Editing a minibinder against threonylcarbamoyl-AMP synthase

The target is a bacterial threonylcarbamoyl-AMP synthase.

Target sequence: MRSLKSVFSNDEVFAHPTEGVWGLGCNPFSSKAVENLFELKKRPKNKAVIVLAGNKNHLRPFIENLTQSEKKDLYEKWPGPHTWLIPALDSIPKWLKGDTGMVALRLSSHPDVIGITNELNSPICSTSANLSGEETAKNKAEIKKIFGPDLYIADGRLGKLNKPSSVQELITGKWIRK

Starting binder, 70 residues: SMTIAELFRRVFEEPDELDEEDLEHRMIMVNVMYDRAEAERARGGGDPRELAELRFLDRRIEFLLERRRR

Structure prediction before any mutation:
Amino acid sequence: MRSLKSVFSNDEVFAHPTEGVWGLGCNPFSSKAVENLFELKKRPKNKAVIVLAGNKNHLRPFIENLTQSEKKDLYEKWPGPHTWLIPALDSIPKWLKGDTGMVALRLSSHPDVIGITNELNSPICSTSANLSGEETAKNKAEIKKIFGPDLYIADGRLGKLNKPSSVQELITGKWIRK
Amino acid sequence: SMTIAELFRRVFEEPDELDEEDLEHRMIMVNVMYDRAEAERARGGGDPRELAELRFLDRRIEFLLERRRR
Repeated sequence: MRSLKSVFSNDEVFAHPTEGVWGLGCNPFSSKAVENLFELKKRPKNKAVIVLAGNKNHLRPFIENLTQSEKKDLYEKWPGPHTWLIPALDSIPKWLKGDTGMVALRLSSHPDVIGITNELNSPICSTSANLSGEETAKNKAEIKKIFGPDLYIADGRLGKLNKPSSVQELITGKWIRK
Repeated sequence: SMTIAELFRRVFEEPDELDEEDLEHRMIMVNVMYDRAEAERARGGGDPRELAELRFLDRRIEFLLERRRR
């Protein structure tokens, strides 16, 4: 029987709950895992993925060059259902910043996200659990129908937010999604 | 490098084939390009038409997103 740790370490994709929608997740530091994620979702590889964590220490490599004021701005909305876009450090892998040069980060307060990222001792890549242009899966049965019976589905349930997270640029304050 | 129109051709010709995530990605690209072009103009360089084109693209994408989110 597969475990979440074995799925993650083998560059496999898994489904997981969030505050609002089911997500597809994988190891953000593995180009093969992220490639497998994009293939499963049928998503163009040039787009950024969200880096999702339940533990702020897992996001430290992505935010270490931010000023104290910029870090304060992050935590005015975090932990919570808010994704910050920030300029990616040179050390950040290309598949996490896509063609925009921006990395998308989210510190979640959702218990199942916290549990998953603590168990893995890692952030995860995350994207909505849908094929491109289609509605997100609402439950485990729909996930299996859309992505196949062999997709690992982490334990947990959706939070009470009935929509995806908000998305905002940190430096300019421009909103992409409210 | 590609022209602004080449980067965003589908926004004008086939907008209904772009889902919300595609439009959001293109909005981020336009924002990045705008910030670079604005910085070049502040240094006395660049093409002033580029800023106008990027503002037009931004407004088009915002319009499409508003329709999708209703």

All structures and binding effects described here are computed, and none is measured.

The first step is Asp35→Val in the binder's second helix, and predicted binding is improved. Asp35 sits close to the target's Glu169, putting two negative charges together. Valine only grazes target Thr172, so the gain probably comes from relieving that repulsion. Binder residues Met27, Asn31 and Val32 also gain contacts with target Lys174, Thr172 and Met102, respectively. This variant becomes the parent, the design that receives further edits.

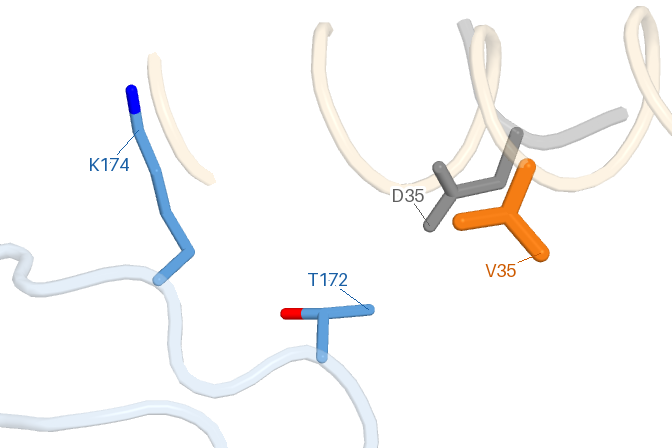
Asp35→Val near Thr172 and Lys174, with the old side chain gray, the new one orange and target residues blue. The close-ups each come from a single predicted structure, whose polar contacts are dashed; only those that persist from model to model count as bonds in the text.

Ile28→Lys, in the same helix, is far inferior by the score. Isoleucine nestles against the target's Leu85, Thr100 and Ile176, whereas the lysine variant cannot be placed reliably on the target. This largely nonpolar patch likely offers nothing to offset the cost of burying a charge.

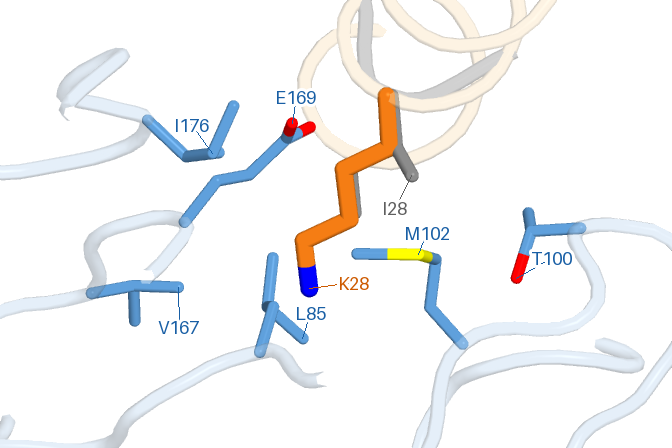
Ile28→Lys, overlaid on the parent's pose, near target Leu85, Thr100 and Ile176.

With Glu20→Ile, early in helix 2, predicted binding is essentially unchanged. Glutamate only brushes target Arg177 and isoleucine makes no lasting contact, so little seems to be at stake. The parent stays.

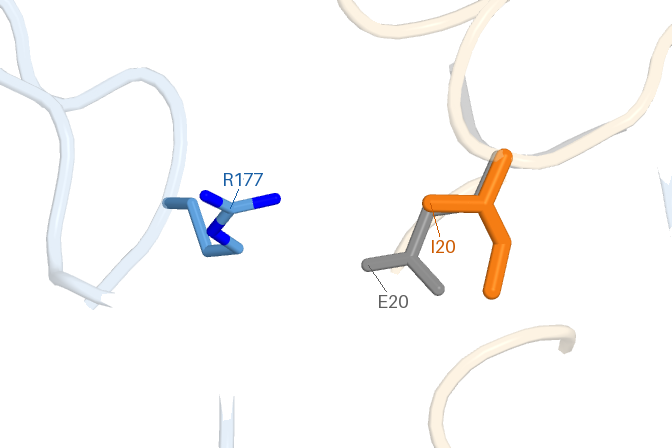
Glu20→Ile beside target Arg177.

Asn31→His/Glu62→Ser comes out about level with the parent and is not kept. In helix 2, histidine retains asparagine's hydrogen bond to target Thr172 and still lies against Glu169 and Lys174, but lacks the hydrogen bond to Glu169. In helix 3, serine gives up a salt bridge to target Lys174. The edits may each be harmless, or they may cancel.

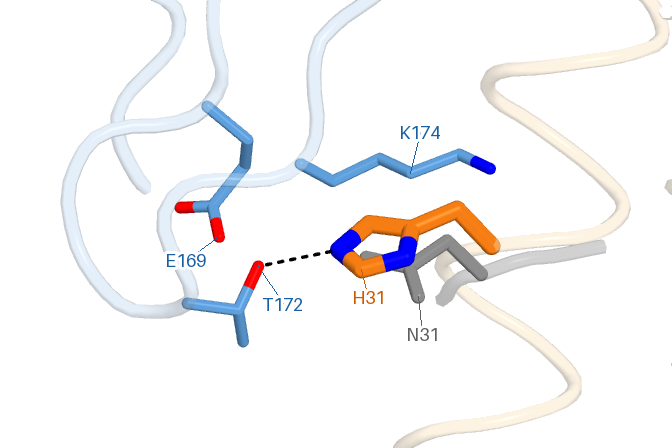
Asn31→His among target Glu169, Thr172 and Lys174.

Next is Asp19→Ala, in the loop before helix 2, and predicted binding is reduced. Aspartate forms a salt bridge with target Lys45, while alanine finds no partner. The hydrogen bond from binder Asn31 to target Thr172 disappears too. The loop's negative charge appears useful.

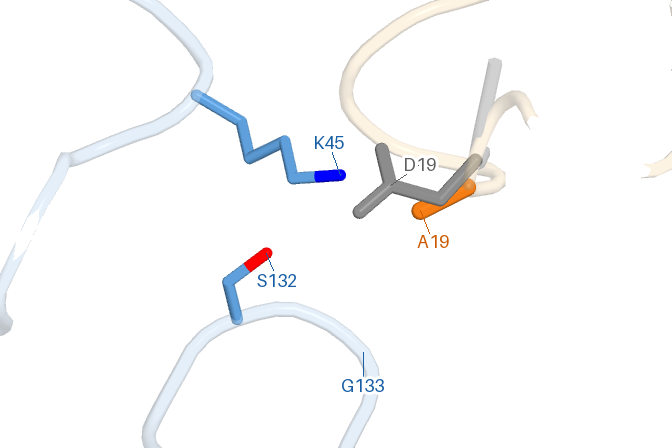
Asp19→Ala near target Lys45, Ser132 and Gly133.

Met27→Leu/Met29→Leu, both in helix 2, is superior by the score and becomes the parent. The target partners stay the same: Lys174 and Ile176 for position 27, Asp99 and Thr100 for position 29. Leucine is less flexible than methionine and may lose less freedom on binding, but the contacts do not explain the gain or show which edit supplies it.

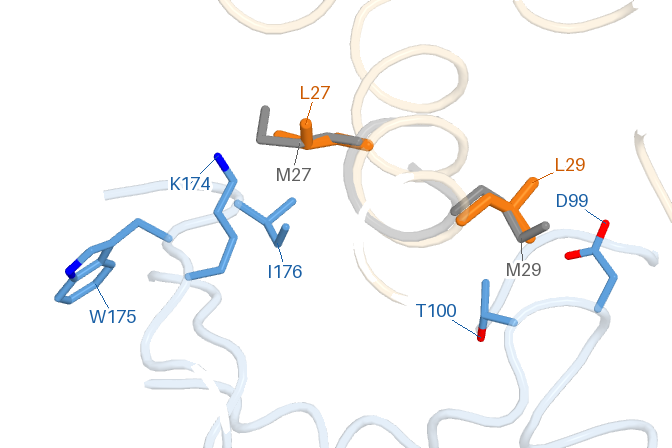
Met27→Leu/Met29→Leu against target Asp99, Thr100, Lys174 and Ile176.

After Glu24→Tyr, also in helix 2, predicted binding is greatly reduced. Tyrosine still rests on the target's Ile176 and Arg177, but it cannot replace glutamate's salt bridge to that arginine. Binder Leu27 and Asn31 lose contacts as well. This suggests that the position needs charge in addition to packing.

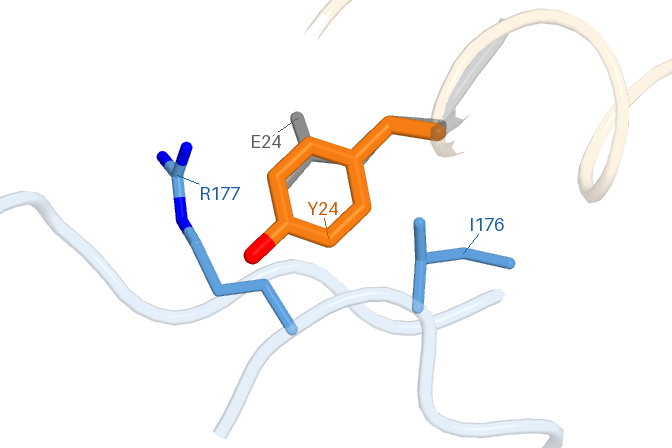
Glu24→Tyr beside target Ile176 and Arg177.

Asp58→Phe, in helix 3, is inferior by a wide margin. A salt bridge to target Lys174 gives way to a glancing touch, and binder Leu27, Asn31 and Glu62 all lose their hold on the same lysine. Asp58 may keep that flexible side chain where the others can reach it.

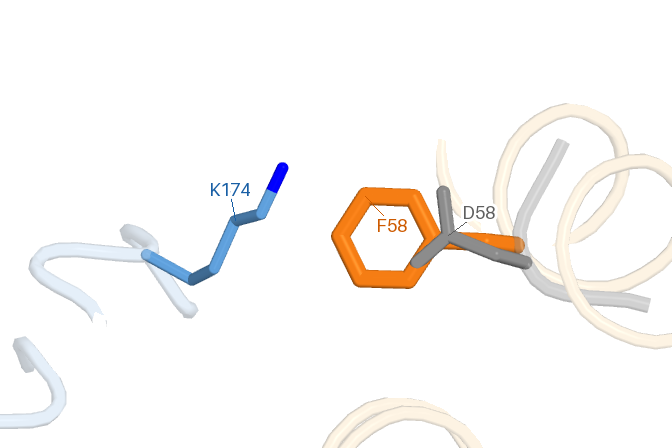
Asp58→Phe next to target Lys174.

Leu27→Asp sharply reduces predicted binding. Leucine lies against target Lys174 and Ile176, and with aspartate no dependable binding arrangement emerges. Although an acid might seem to suit the lysine, losing the nonpolar cover over the isoleucine probably matters more.

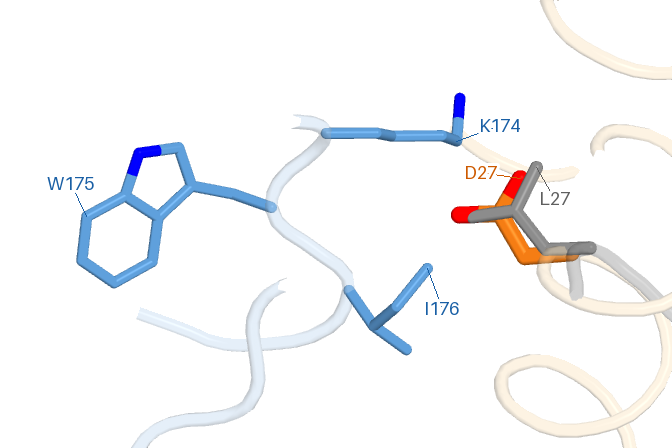
Leu27→Asp near target Lys174, Trp175 and Ile176.

Asp22→Trp, in helix 2, is inferior by the score. Aspartate pairs with the positive charge of target Lys47, which the much larger tryptophan hardly reaches. Bulk appears to be a poor substitute for that salt bridge.

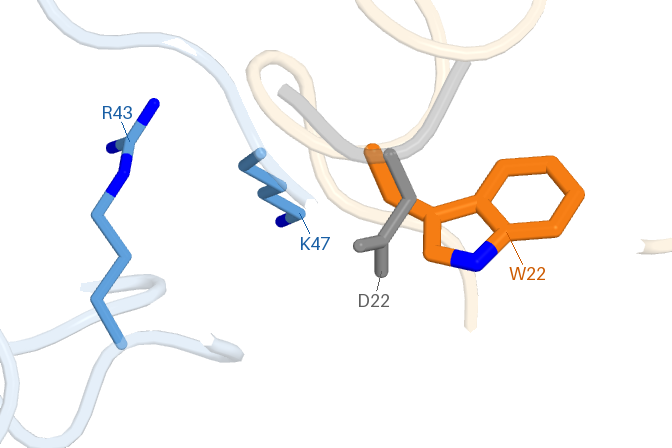
Asp22→Trp with target Arg43 and Lys47.

The next step, Glu62→Lys/Arg69→Lys in helix 3, leaves predicted binding much reduced. In the parent, Glu62 pairs with target Lys174, while Arg69 hydrogen-bonds to the backbone of target Ile176 and leans on Arg177. Neither new lysine holds a contact, and binder Leu27, Asn31 and Asp58 each lose an interaction. Since serine was tolerated at 62 alongside His31, likelier causes than the missing Glu62 bridge are repulsion from the new positive charge, the loss of arginine, or both.

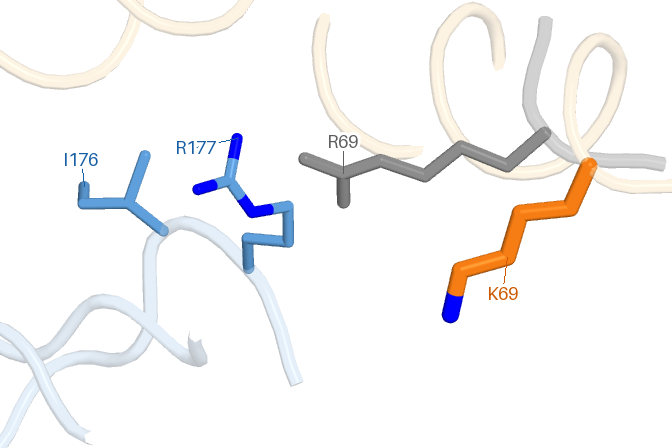
Arg69→Lys beside target Ile176 and Arg177.

Glu21→Gln/Val32→Tyr, both in helix 2, is far inferior by the score. Glu21 forms a salt bridge with target Arg43 and Val32 touches target Met102, but the variant's position on the target is uncertain. Glutamine removes a charge and tyrosine may crowd a space suited to valine, so either could be responsible.

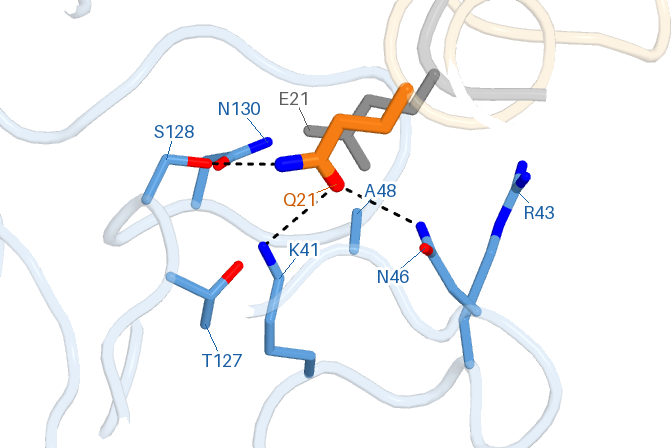
Glu21→Gln near target Lys41, Arg43 and Ser128.

With Asn31→His/Ala42→Arg, predicted binding is improved, and both helix 2 edits pass into the parent. Histidine keeps the hydrogen bond to target Glu169 and the packing against Glu169 and Lys174, but not the bond to Thr172. Position 42 has no stable target contact before or after, and binder Leu27, Asp58 and Glu62 lose interactions with target Lys174. These contacts do not account for the gain, and neither edit is tested alone.

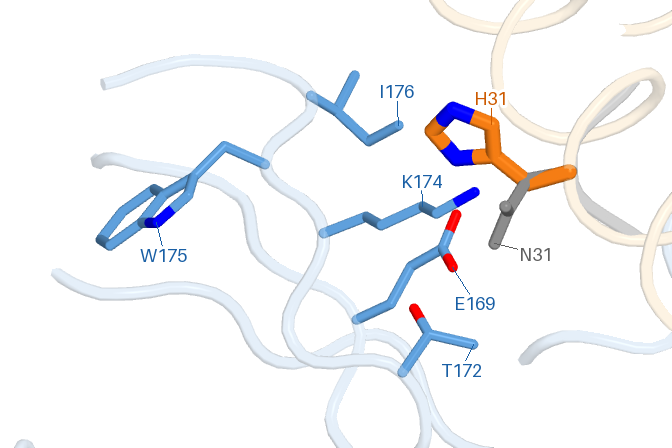
Asn31→His with target Glu169, Thr172, Lys174, Trp175 and Ile176.

Asp19→Gln/Glu21→Phe brings a large reduction in predicted binding. In this parent both acids form salt bridges with target Arg43, and Asp19 also hydrogen-bonds to target Ser132. The variant has no convincing docked arrangement, plausibly because the arginine loses both partners at once.

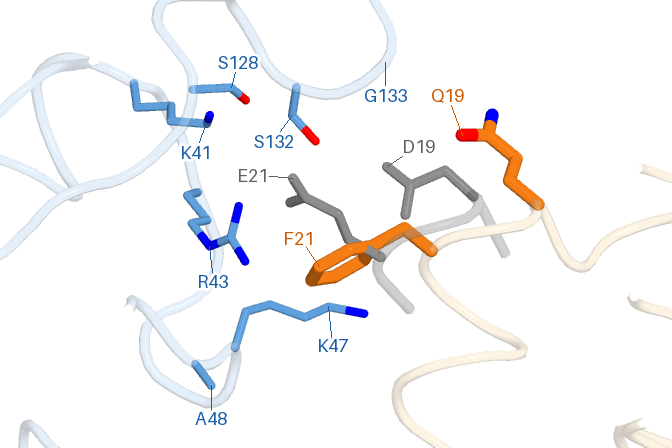
Asp19→Gln/Glu21→Phe near target Lys41, Arg43, Lys47 and Ser132.

Arg10→Ala/Glu40→Arg, in helices 1 and 2, is superior by the score and is carried forward. Neither position engages the target steadily with either side chain. Elsewhere, binder Leu27 regains target Lys174, and His31 now touches and hydrogen-bonds to target Thr172. The effect seems indirect, perhaps a small shift in how the helices sit, and cannot be assigned to one edit.

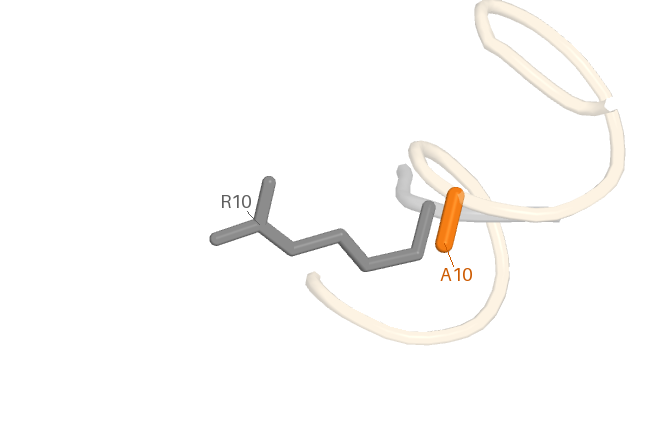
Arg10→Ala, with no target residue close enough to draw.

Ala5→Pro/Glu62→Thr leaves predicted binding about the same, so the parent is retained. Position 5, in helix 1, has no regular target partner either way. Threonine drops the salt bridge to target Lys174 that Glu62 makes in this parent. Together with the earlier serine result, this suggests that the bridge is dispensable.

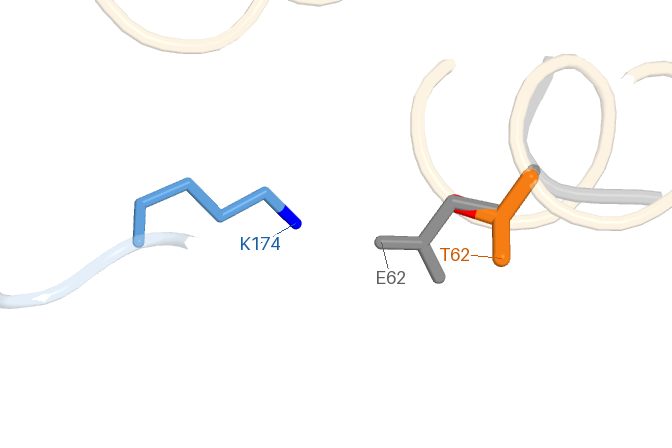
Glu62→Thr next to target Lys174.

By the score, Ile28→Thr/Glu62→Trp is far inferior. The smaller, more polar threonine keeps target Thr100 but loses Leu85 and Ile176. Tryptophan trades the bridge to target Lys174 for packing on Trp175 and Ile176, while binder Leu27 and His31 lose contacts. Damage at position 28 would fit the earlier lysine result there, though the bulky tryptophan may contribute.

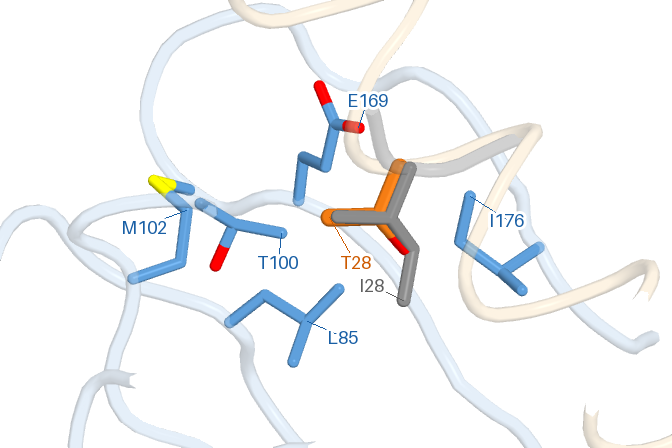
Ile28→Thr facing target Leu85, Thr100 and Ile176.

For Glu20→Asp/Asp58→Trp, predicted binding is greatly reduced. Position 20 loses only a faint touch on target Arg177. Tryptophan lies against target Lys174 without a salt bridge, and binder Leu27 loses that lysine while His31 loses its hydrogen bond to target Thr172. New contacts from binder Asp19 and His25 to target Gly133 and Asn46 do not compensate. The resemblance to Asp58→Phe points to position 58 as the likelier cause.

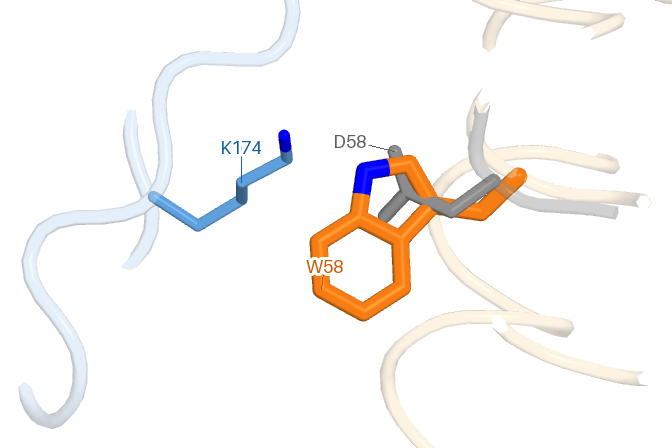
Asp58→Trp beside target Lys174.

The best design overall carries Arg10→Ala/Met27→Leu/Met29→Leu/Asn31→His/Asp35→Val/Glu40→Arg/Ala42→Arg. It is far superior to the starting binder by the score, and its interface is predicted with confidence.

Final sequence: SMTIAELFRAVFEEPDELDEEDLEHRLILVHVMYVRAEARRRRGGGDPRELAELRFLDRRIEFLLERRRR

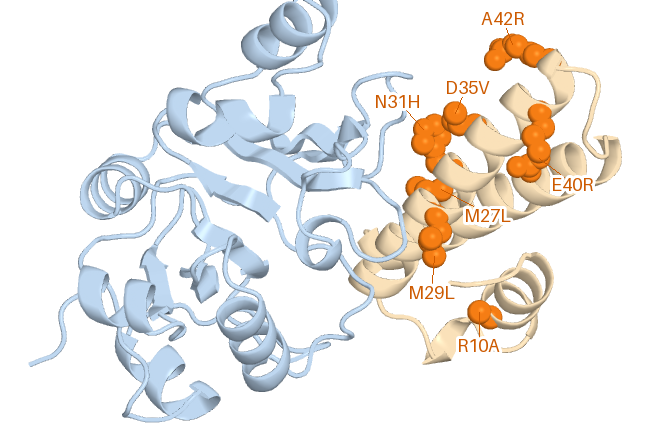
The whole final complex, with the target pale blue, the binder pale orange and side chains that differ from the start as orange spheres.

Against this target, the predictions favor a binder whose second helix presents a nonpolar center. Ile28 meets the target's Leu85, Thr100 and Ile176, flanked by binder Leu27 and Leu29, with Val32 on target Met102. Nearby, histidine or asparagine at 31 can hydrogen-bond to target Glu169 and Thr172, and uncharged valine is preferred to aspartate at 35.

Around that center, they favor acids facing the target's positive residues: binder Glu21 with Arg43, Asp22 with Lys47, Glu24 with Arg177 and Asp58 with Lys174, plus Asp19 in the loop. Binder Arg69, which reaches the backbone of target Ile176, also looks worth keeping, although it and Glu21 are only changed in paired edits. Positions 20 and 62 seem freer, the latter accepting small polar side chains. The changes to avoid, by these predictions, are a charge in the nonpolar center, an acid beside target Glu169, and an aromatic ring in place of a charge-paired acid.